# A nanobody against an AbiEi family antitoxin domain

The nanobody covered a surface made of short helices and adjoining loops, where charged side chains lay among aromatic and aliphatic ones. The surface belonged to a type IV toxin-antitoxin system AbiEi family antitoxin domain-containing protein from Gammaproteobacteria. None of these nanobodies was made or assayed, and all structures and effects on binding are computed predictions.

Target sequence: MPEITYSCVEKSYLEVLKEVPKHVSFEHADALLQGLHNLSPRKLDALLKGCFNVKVKRLFFWLAERNQQPWFKYLRPEEYDLGAGKRVVAVDGRLESKWQITVPKEM

Starting nanobody: QVQLVESGGGLVQAGGSLRLSCAASGRTSSITAMGWFRQAQGKEREFVATIGFITGRAYYTNSVKGRFTISRDDATNTVYLQMNSLKPEDTAIYYCAAKRPSSGGTLREDQNYYYWGQGTQVTVSS

Co-folded model of the target and the binder:
């Protein structure tokens, strides 16, 4: 049988982040991540290295860290292209200085 | 624009210690890692140690593990390299380097560092 390539949970979650904030709320993306305790650092590393969307990478790291995900410690954020400057993701939000994105004031 | 200023180099006997400092000034919010590379006469520049500013993790080349310690003072954006049990083989020019957020790649490779100091000489006599 030929090998079957499956869309993995890691990739699916990063695709959700592309839709933040326009089609998916920050709160919805946060809630979805809360249950994802078993993501593969190896798959995440490969996906993040191939990701050119700066917003998605910064949102991912912010959400993963705030949710204290056990796999976060195996990632090396300093080794990915995080882009330059700050990114306004939440209109009228607060600046999350570590990740240089704006996020909702109450989060 | 970031400027890096090294200090603390000098002459020391084998077995001795030195502490290198690298102070970053300017737009330091654009730094995600700082580290040390060294170049001995006639050799390629090699990775020594680096510390990631996001995770706080330190990385070392094998030949210095257990002898060298890299640390960061977050308040001053100064990075230190404590070098203990120095050997003549540690003799080199030591360069401080800093990585930008937009640079991908391993923290162990000099091509992934954008800002560089002028270097400080460390000489270890036998």
């Amino acid at each position: 049988m030929p090998e079957i390539t499956y869309s993995c949970v890691e990739k699916s979650y990063l695709e959700v982040l592309k839709e933040v904030p326009k089609h998916v709320s920050f709160e919805h993306a946060d809630a979805l991540l809360q249950g994802l305790h078993n993501l593969s650092p190896r798959k995440l590393d490969a996906l993040l290295k191939g990701c050119f969307n700066v917003k998605v990478k910064r949102l991912f790291f912010w959400l993963a860290e705030r949710n204290q995900q056990p796999w976060f410690k195996y990632l090396r954020p300093e080794e990915y292209d995080l882009g330059a400057g700050k990114r306004v993701v939440a209109v009228d939000g607060r600046l999350e200085s570590k990740w240089q994105i704006t996020v909702p004031k109450e989060m | 624009q970031v400027q890096l200023v090294e200090s603390g180099g000098g002459l020391v006997q084998a077995g001795g210690s030195l502490r290198l400092s690298c102070a970053a000034s300017g737009r330091t919010s654009s730094i995600t890692a700082m580290g040390w590379f060294r170049q001995a006469q006639g050799k390629e520049r090699e990775f020594v140690a680096t510390i990631g500013f996001i995770t706080g993790r330190a990385y070392y080349t094998n030949s210095v593990k257990g002898r060298f310690t890299i640390s960061r003072d977050d308040a001053t954006n100064t990075v230190y390299l404590q070098m203990n049990s120095l050997k003549p083989e540690d003799t080199a020019i030591y360069y401080c380097a800093a990585k930008r957020p937009s640079s991908g790649g391993t923290l162990r490779e000099d091509q992934n560092y954008y800002y560089w100091g002028q270097g400080t000489q460390v000489t270890v006599s036998s």

Numbering runs sequentially along each chain and follows no antibody scheme. In the starting model, the nanobody's CDR2 loop lay against target Lys73 to Glu78 and reached target Lys98 and Trp99, while CDR3 ran along target Glu78 to Gly83. Each step changed nanobody residues in the baseline, the best design up to that point, and was judged against it.

## CDR2 and CDR3 around target Glu78 and Glu79

In step 1, Ile54Leu in CDR2 caused a large decrease in predicted affinity. Ile54 had packed against target Pro77, Glu78 and Trp99, with its backbone hydrogen-bonded to Glu78 and Lys98. The leucine variant could not be placed confidently on the target, so no new contacts were available to explain why moving a methyl branch mattered so much.

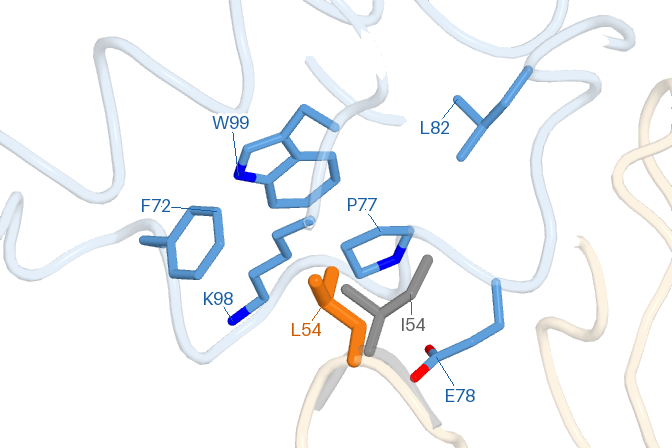
Ile54Leu overlaid on the earlier pose near target Pro77, Glu78 and Trp99, with the old side chain gray, the new one orange and target residues blue. Dashes in these pictures mark polar contacts in a single prediction; the text goes by what most predictions agree on, which may be fewer bonds.

Step 2, Ile54Arg/Ser102Leu, also decreased predicted affinity sharply, and yielded no reliable pose. It put a long, charged side chain at a largely nonpolar contact and enlarged the CDR3 serine that had rested on target Gly83. Either change could have been responsible.

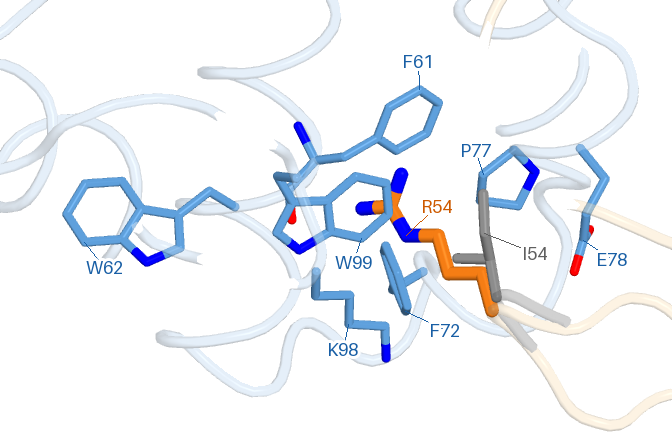
Ile54Arg superposed on the earlier pose, with target Phe72, Pro77, Glu78, Lys98 and Trp99.

Predicted affinity fell steeply with Gly52Ile/Gly105Ser in step 3. Gly52 of CDR2 had only grazed target Glu78, whereas Gly105 of CDR3 had made a main-chain hydrogen bond with the backbone of target Glu79. The variant's position was uncertain. Glycine permits close approach and unusual backbone angles, which either site may have needed.

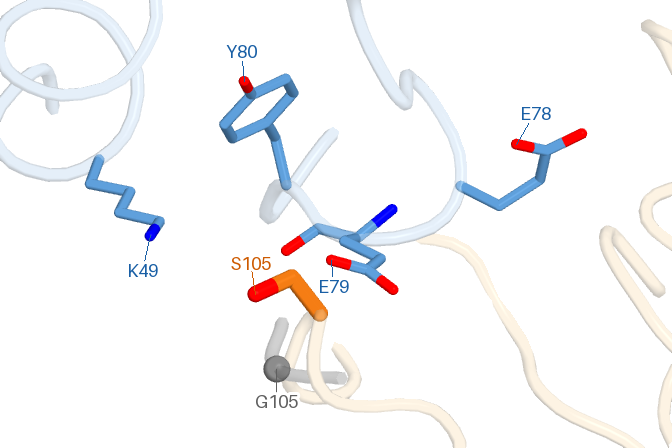
Gly105Ser overlaid on the earlier pose beside target Glu78, Glu79 and Tyr80.

## CDR3 between target Arg76 and Leu82

Arg108Tyr, in step 4, left predicted affinity essentially unchanged. Arg108 had made no persistent contact, and the tyrosine formed a hydrogen bond to target Arg76. Nanobody Leu107, however, stopped packing against target Glu78, which may have offset the gain. The change was not kept.

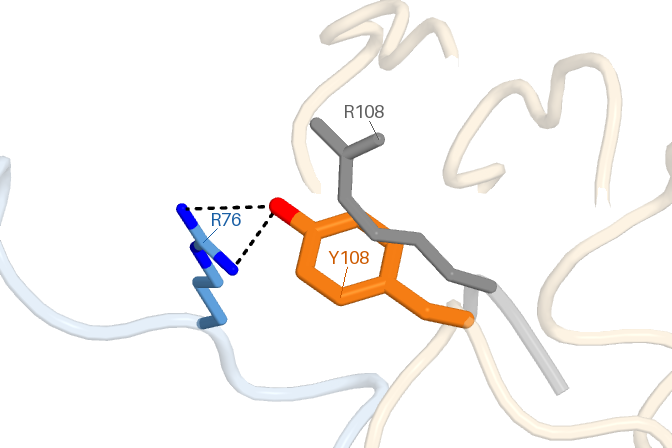
Arg108Tyr with target Arg76.

In step 5, Pro101Arg/Thr106Ser increased predicted affinity and became the baseline. Arginine retained the proline's backbone hydrogen bond with target Leu82, and serine, like threonine, only brushed target Glu79. Nanobody Ile54 lost its backbone hydrogen bond to target Lys98. These contacts did not account for the increase, and neither change could be credited alone.

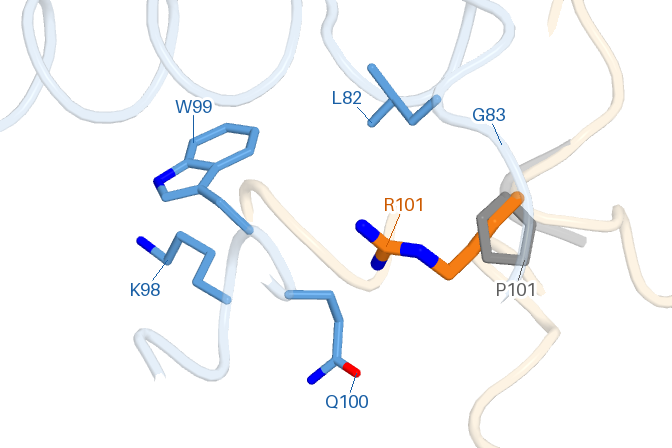
Pro101Arg near target Leu82, Gly83, Lys98 and Trp99.

Step 6, Arg101Met, made no appreciable difference to predicted affinity. Methionine kept the backbone bond with target Leu82 and added packing against target Arg58, Leu82, Trp99 and Gln100, while nanobody Ser102 reached target Ala84. A positive charge therefore seemed dispensable here, but the extra packing brought no evident benefit. Arg101 stayed.

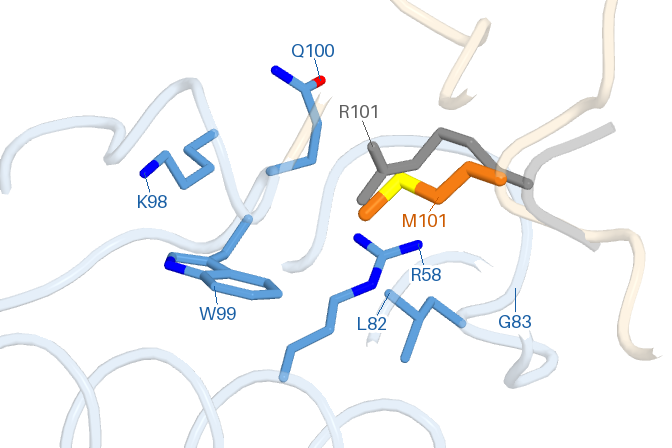
Arg101Met among target Arg58, Leu82, Trp99 and Gln100.

## The loops facing target Lys73 to Glu79

Ile54Arg on its own, in step 7, produced a large decrease in predicted affinity. In this baseline, Ile54 had packed against target Pro77, Glu78, Lys98 and Trp99, but the arginine variant had no dependable pose. Despite the nearby glutamate, the site probably suited a compact hydrocarbon better than a long cation close to target Lys98.

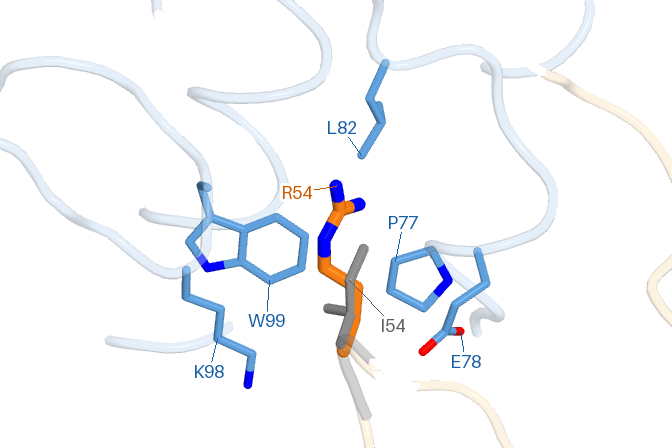
Ile54Arg with target Pro77, Glu78, Leu82, Lys98 and Trp99.

With Gly105Lys/Ser106Tyr in step 8, predicted affinity decreased greatly. Tyr106 packed against target Lys49 instead of skimming Glu79. Lys105 lost the glycine's backbone hydrogen bond with target Glu79 and made only marginal contact with it, forming no salt bridge. Together with step 3, this suggested that position 105 had little tolerance for a side chain, although neither step isolated it.

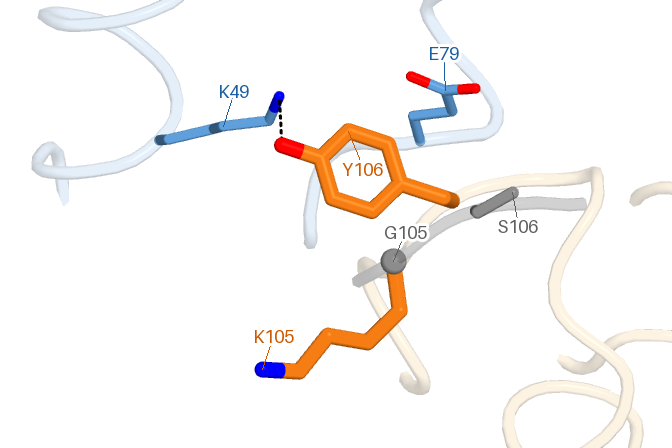
Gly105Lys/Ser106Tyr beside target Lys49 and Glu79.

Step 9 combined Arg57Leu/Leu107Lys, and predicted affinity dropped sharply. Arg57 of CDR2 had packed on target Lys73 and hydrogen-bonded to the backbone of Lys73 and Leu75, bonds that a leucine side chain cannot make. Leu107 had lain against target Glu78 and Glu79, with a backbone bond to the latter. Lysine might have complemented those acids, but the variant had no trustworthy pose, and the two effects could not be separated.

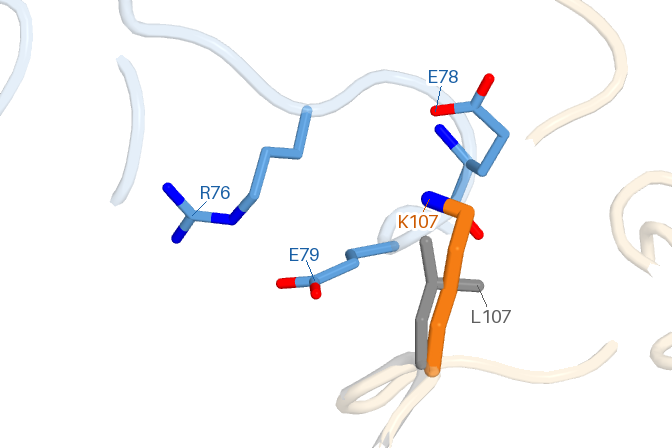
Leu107Lys superposed on the earlier pose, with target Arg76, Glu78 and Glu79.

For Thr32Ser/Phe53Leu in step 10, predicted affinity increased, and both changes were carried forward. Position 32 in CDR1 still packed against target Glu78, and position 53 in CDR2 remained at the fringe of the same residue. Nanobody Ile54 ceased to pack on target Pro77. The smaller side chains may have eased the fit of the loops, but the contacts offered no clear explanation.

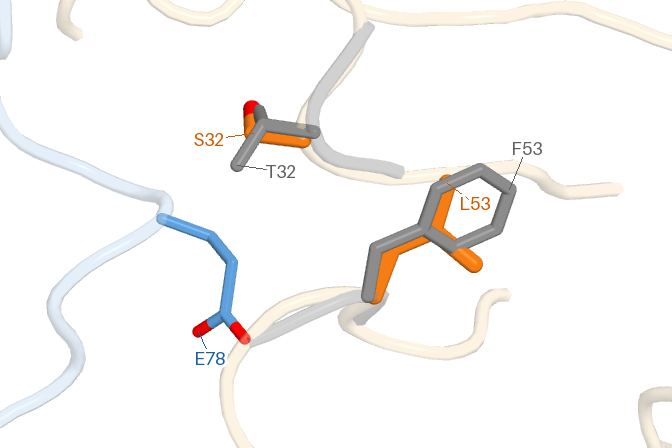
Thr32Ser/Phe53Leu around target Glu78.

A large decrease in predicted affinity followed Ile54Arg/Tyr59Trp in step 11. Ile54 had been packed against target Glu78, Lys98 and Trp99, and Tyr59 against target Arg76. No convincing complex emerged. Because Arg54 alone had been damaging in step 7, little could be learned about the larger ring at position 59.

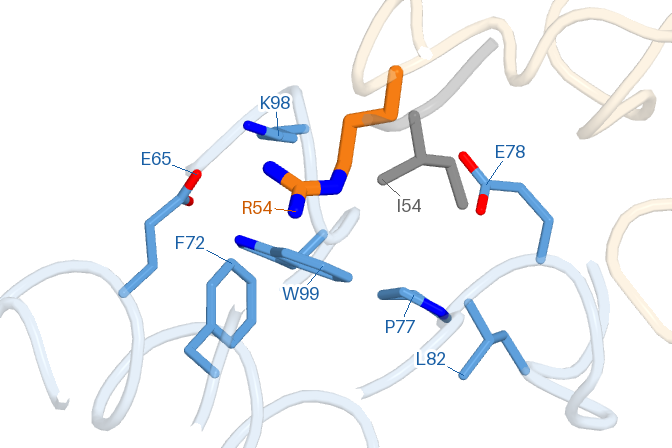
Ile54Arg overlaid on the earlier pose near target Pro77, Glu78, Lys98 and Trp99.

In step 12, Leu107Phe left predicted affinity about level and was not adopted. The ring preserved the packing on target Glu78 and Glu79 and the backbone bond to Glu79, and it also reached target Arg76. Possibly cancelling this gain, nanobody Arg108 came near the like charge of Arg76, and nanobody Lys99 lost its hydrogen bond to the backbone of target Glu78.

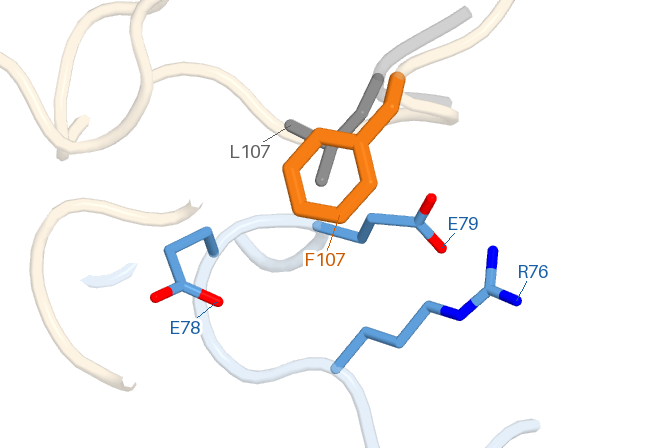
Leu107Phe against target Arg76, Glu78 and Glu79.

Step 13, Thr55Tyr/Gly104Tyr, decreased predicted affinity by a wide margin. Thr55 had packed on target Pro77 and Glu78 and hydrogen-bonded to Glu78 through both side chain and backbone. Tyr55 kept the backbone bond but packed on target Glu65 and Phe72 instead. Tyr104 lay against target Lys49, Glu79 and Tyr80, where glycine had made only glancing contact.

Elsewhere, nanobody Tyr59 left target Arg76, and nanobody Gly56 gained a backbone bond to target Glu78. Nanobody Arg101 exchanged a hydrogen bond to the backbone of target Lys98 for one to Gly83, and approached the positive charge of target Arg58. The bulky rings appeared to have shifted the interface, with the new contacts failing to compensate for those lost.

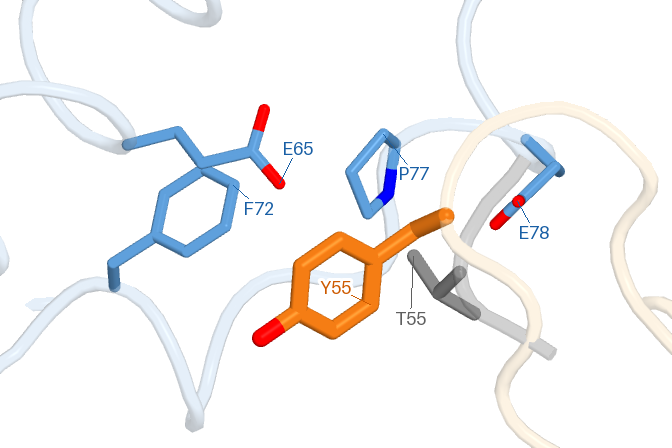
Thr55Tyr with target Glu65, Phe72, Pro77 and Glu78.

## The region around target Leu82, Lys98 and Trp99

Ile54Leu, in step 14, increased predicted affinity and entered the baseline. Leucine packed against target Pro77, Glu78 and Trp99, recovering the Pro77 contact while giving up packing on Lys98. Its backbone remained bonded to Glu78 and regained the bond to Lys98. The same change had been very unfavorable in step 1, so its effect apparently depended on the intervening changes at nanobody positions 32, 53, 101 and 106. Which of these mattered was not established.

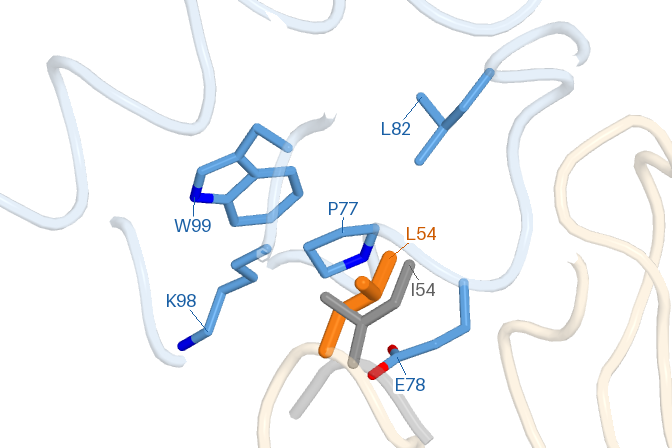
Ile54Leu among target Pro77, Glu78, Leu82, Lys98 and Trp99.

Predicted affinity decreased with Arg101Tyr/Ser102Leu in step 15. Tyrosine kept the arginine's hydrogen bonds to the backbone of target Leu82 and Lys98 and added packing on Leu82. Leucine rested on target Gly83, as serine had. With these contacts preserved, the cause of the decrease was unclear.

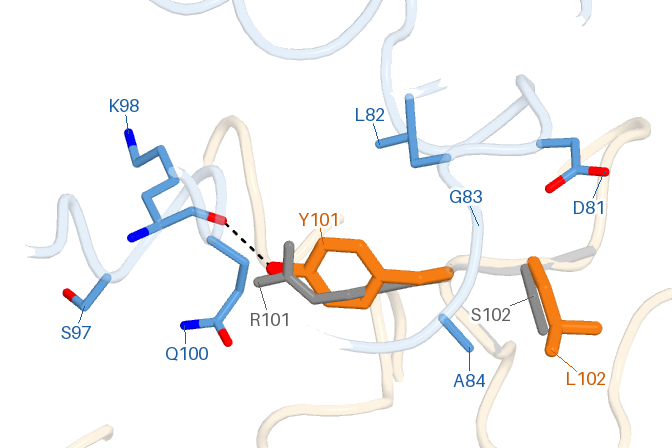
Arg101Tyr/Ser102Leu near target Leu82, Gly83 and Lys98.

In step 16, Leu53Arg/Gly104Ile likewise decreased predicted affinity. Arg53 stayed at the margin of target Glu78 without forming a salt bridge. Ile104 grazed target Glu79, Tyr80 and Asp81, as glycine had, and now also Lys49. Neither larger side chain gained a firm contact, and any cost may have lain in loop conformation.

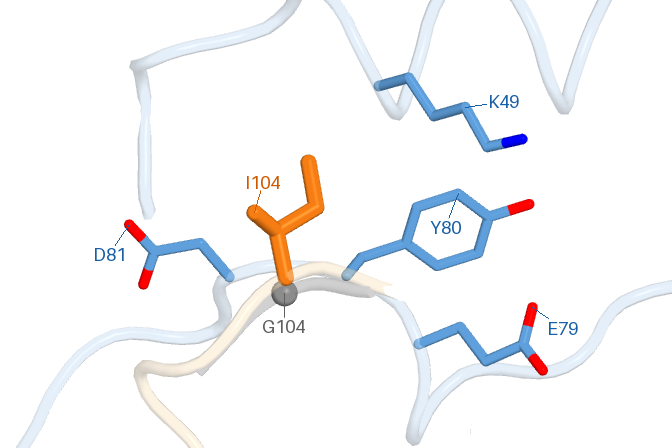
Gly104Ile beside target Lys49, Glu79, Tyr80 and Asp81.

Thr55Asn/Arg101Gln, in step 17, brought a steep decrease in predicted affinity. Asn55 reproduced the threonine's contacts with target Pro77 and Glu78, and nanobody Leu53 gained a backbone bond to Glu78. Gln101 kept the backbone bond with target Leu82 and packed against it, but lost the bond to target Lys98. Nanobody Arg57 also lost its hydrogen bonds to the backbone of target Phe72 and Leu75. These losses on opposite sides of the site may have contributed, though neither change was tested alone.

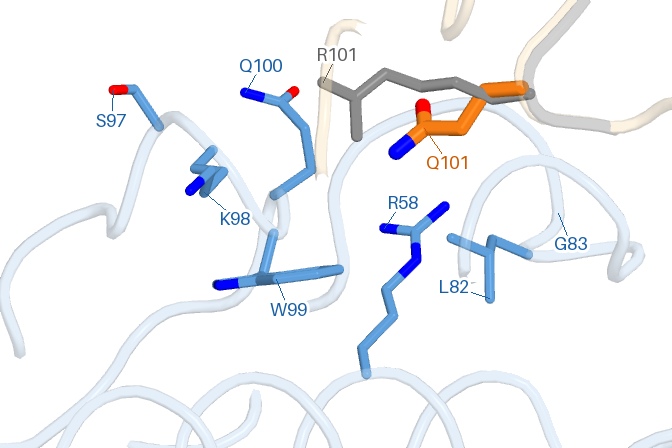
Arg101Gln with target Leu82, Gly83, Lys98 and Trp99.

Step 18, Leu54Arg/Ser106Ala, gave a large decrease in predicted affinity. Ala106, like serine, scarcely met target Glu79. Arg54 packed on target Lys98 and Trp99 and kept its backbone bond to Lys98, but lost contact with Pro77 and Glu78. Nanobody Thr55 lost its packing and backbone bond with target Glu78, and nanobody Arg101 its bond to target Lys98. Given step 7, arginine was the likelier cause, apparently loosening the hold of CDR2 on Glu78.

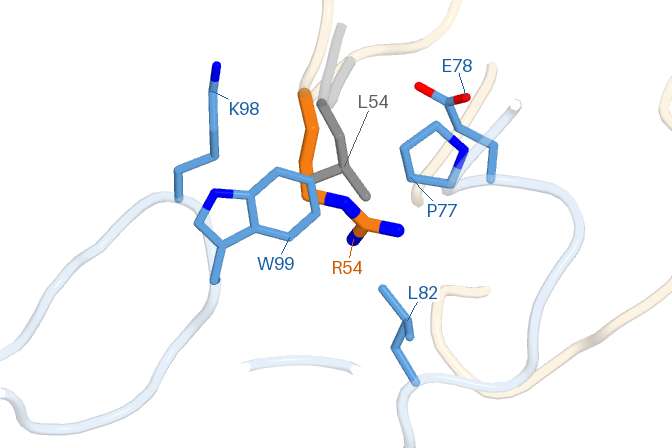
Leu54Arg with target Pro77, Glu78, Lys98 and Trp99.

## The complete interface

The best design was that of step 14, carrying Thr32Ser/Phe53Leu/Ile54Leu/Pro101Arg/Thr106Ser. Its predicted affinity was far higher than that of the starting nanobody, and its interface was modelled with confidence.

Final nanobody: QVQLVESGGGLVQAGGSLRLSCAASGRTSSISAMGWFRQAQGKEREFVATIGLLTGRAYYTNSVKGRFTISRDDATNTVYLQMNSLKPEDTAIYYCAAKRRSSGGSLREDQNYYYWGQGTQVTVSS

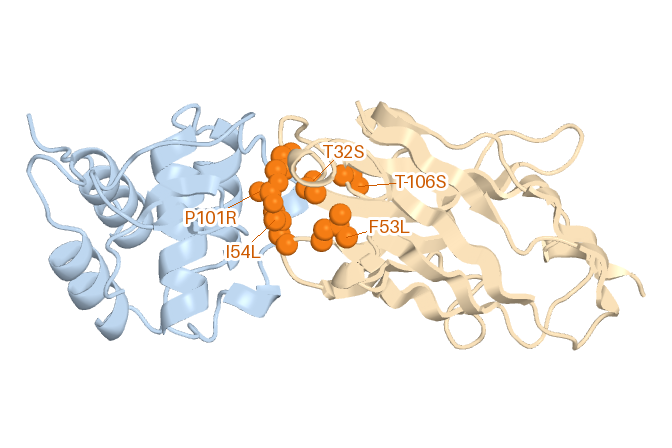
The whole final complex, with the target pale blue, the nanobody pale orange and side chains that differ from the start as orange spheres.

The predictions favored a binder that enclosed target Glu78 with all three CDRs and hydrogen-bonded to the neighboring backbone. Nanobody position 54 called for a branched aliphatic side chain against target Pro77, Glu78 and Trp99, with leucine preferred only in the later background. Beside it, the small hydroxyl-bearing Thr55 bonded to target Glu78, Arg57 supplied hydrogen-bond donors to the backbone of target Phe72, Lys73 and Leu75, and the Tyr59 ring covered target Arg76. Ser32 and Leu53 were favored as a pair, as were Arg101 and Ser106.

In CDR3, nanobody Lys99 bonded to the backbone of target Glu78, while the main chain at position 101 paired with target Leu82 and that of Gly105 with target Glu79. Position 101 accepted a long, flexible arginine or methionine, and position 107 a hydrophobic leucine or phenylalanine.

The clearest thing to avoid was arginine at nanobody position 54. The predictions also favored keeping Gly52, Gly104, Gly105, Thr55 and Ser102 small, although that evidence came from paired changes. Cations introduced near the target's glutamates did not increase predicted affinity, nor did extra packing at the edges of the site.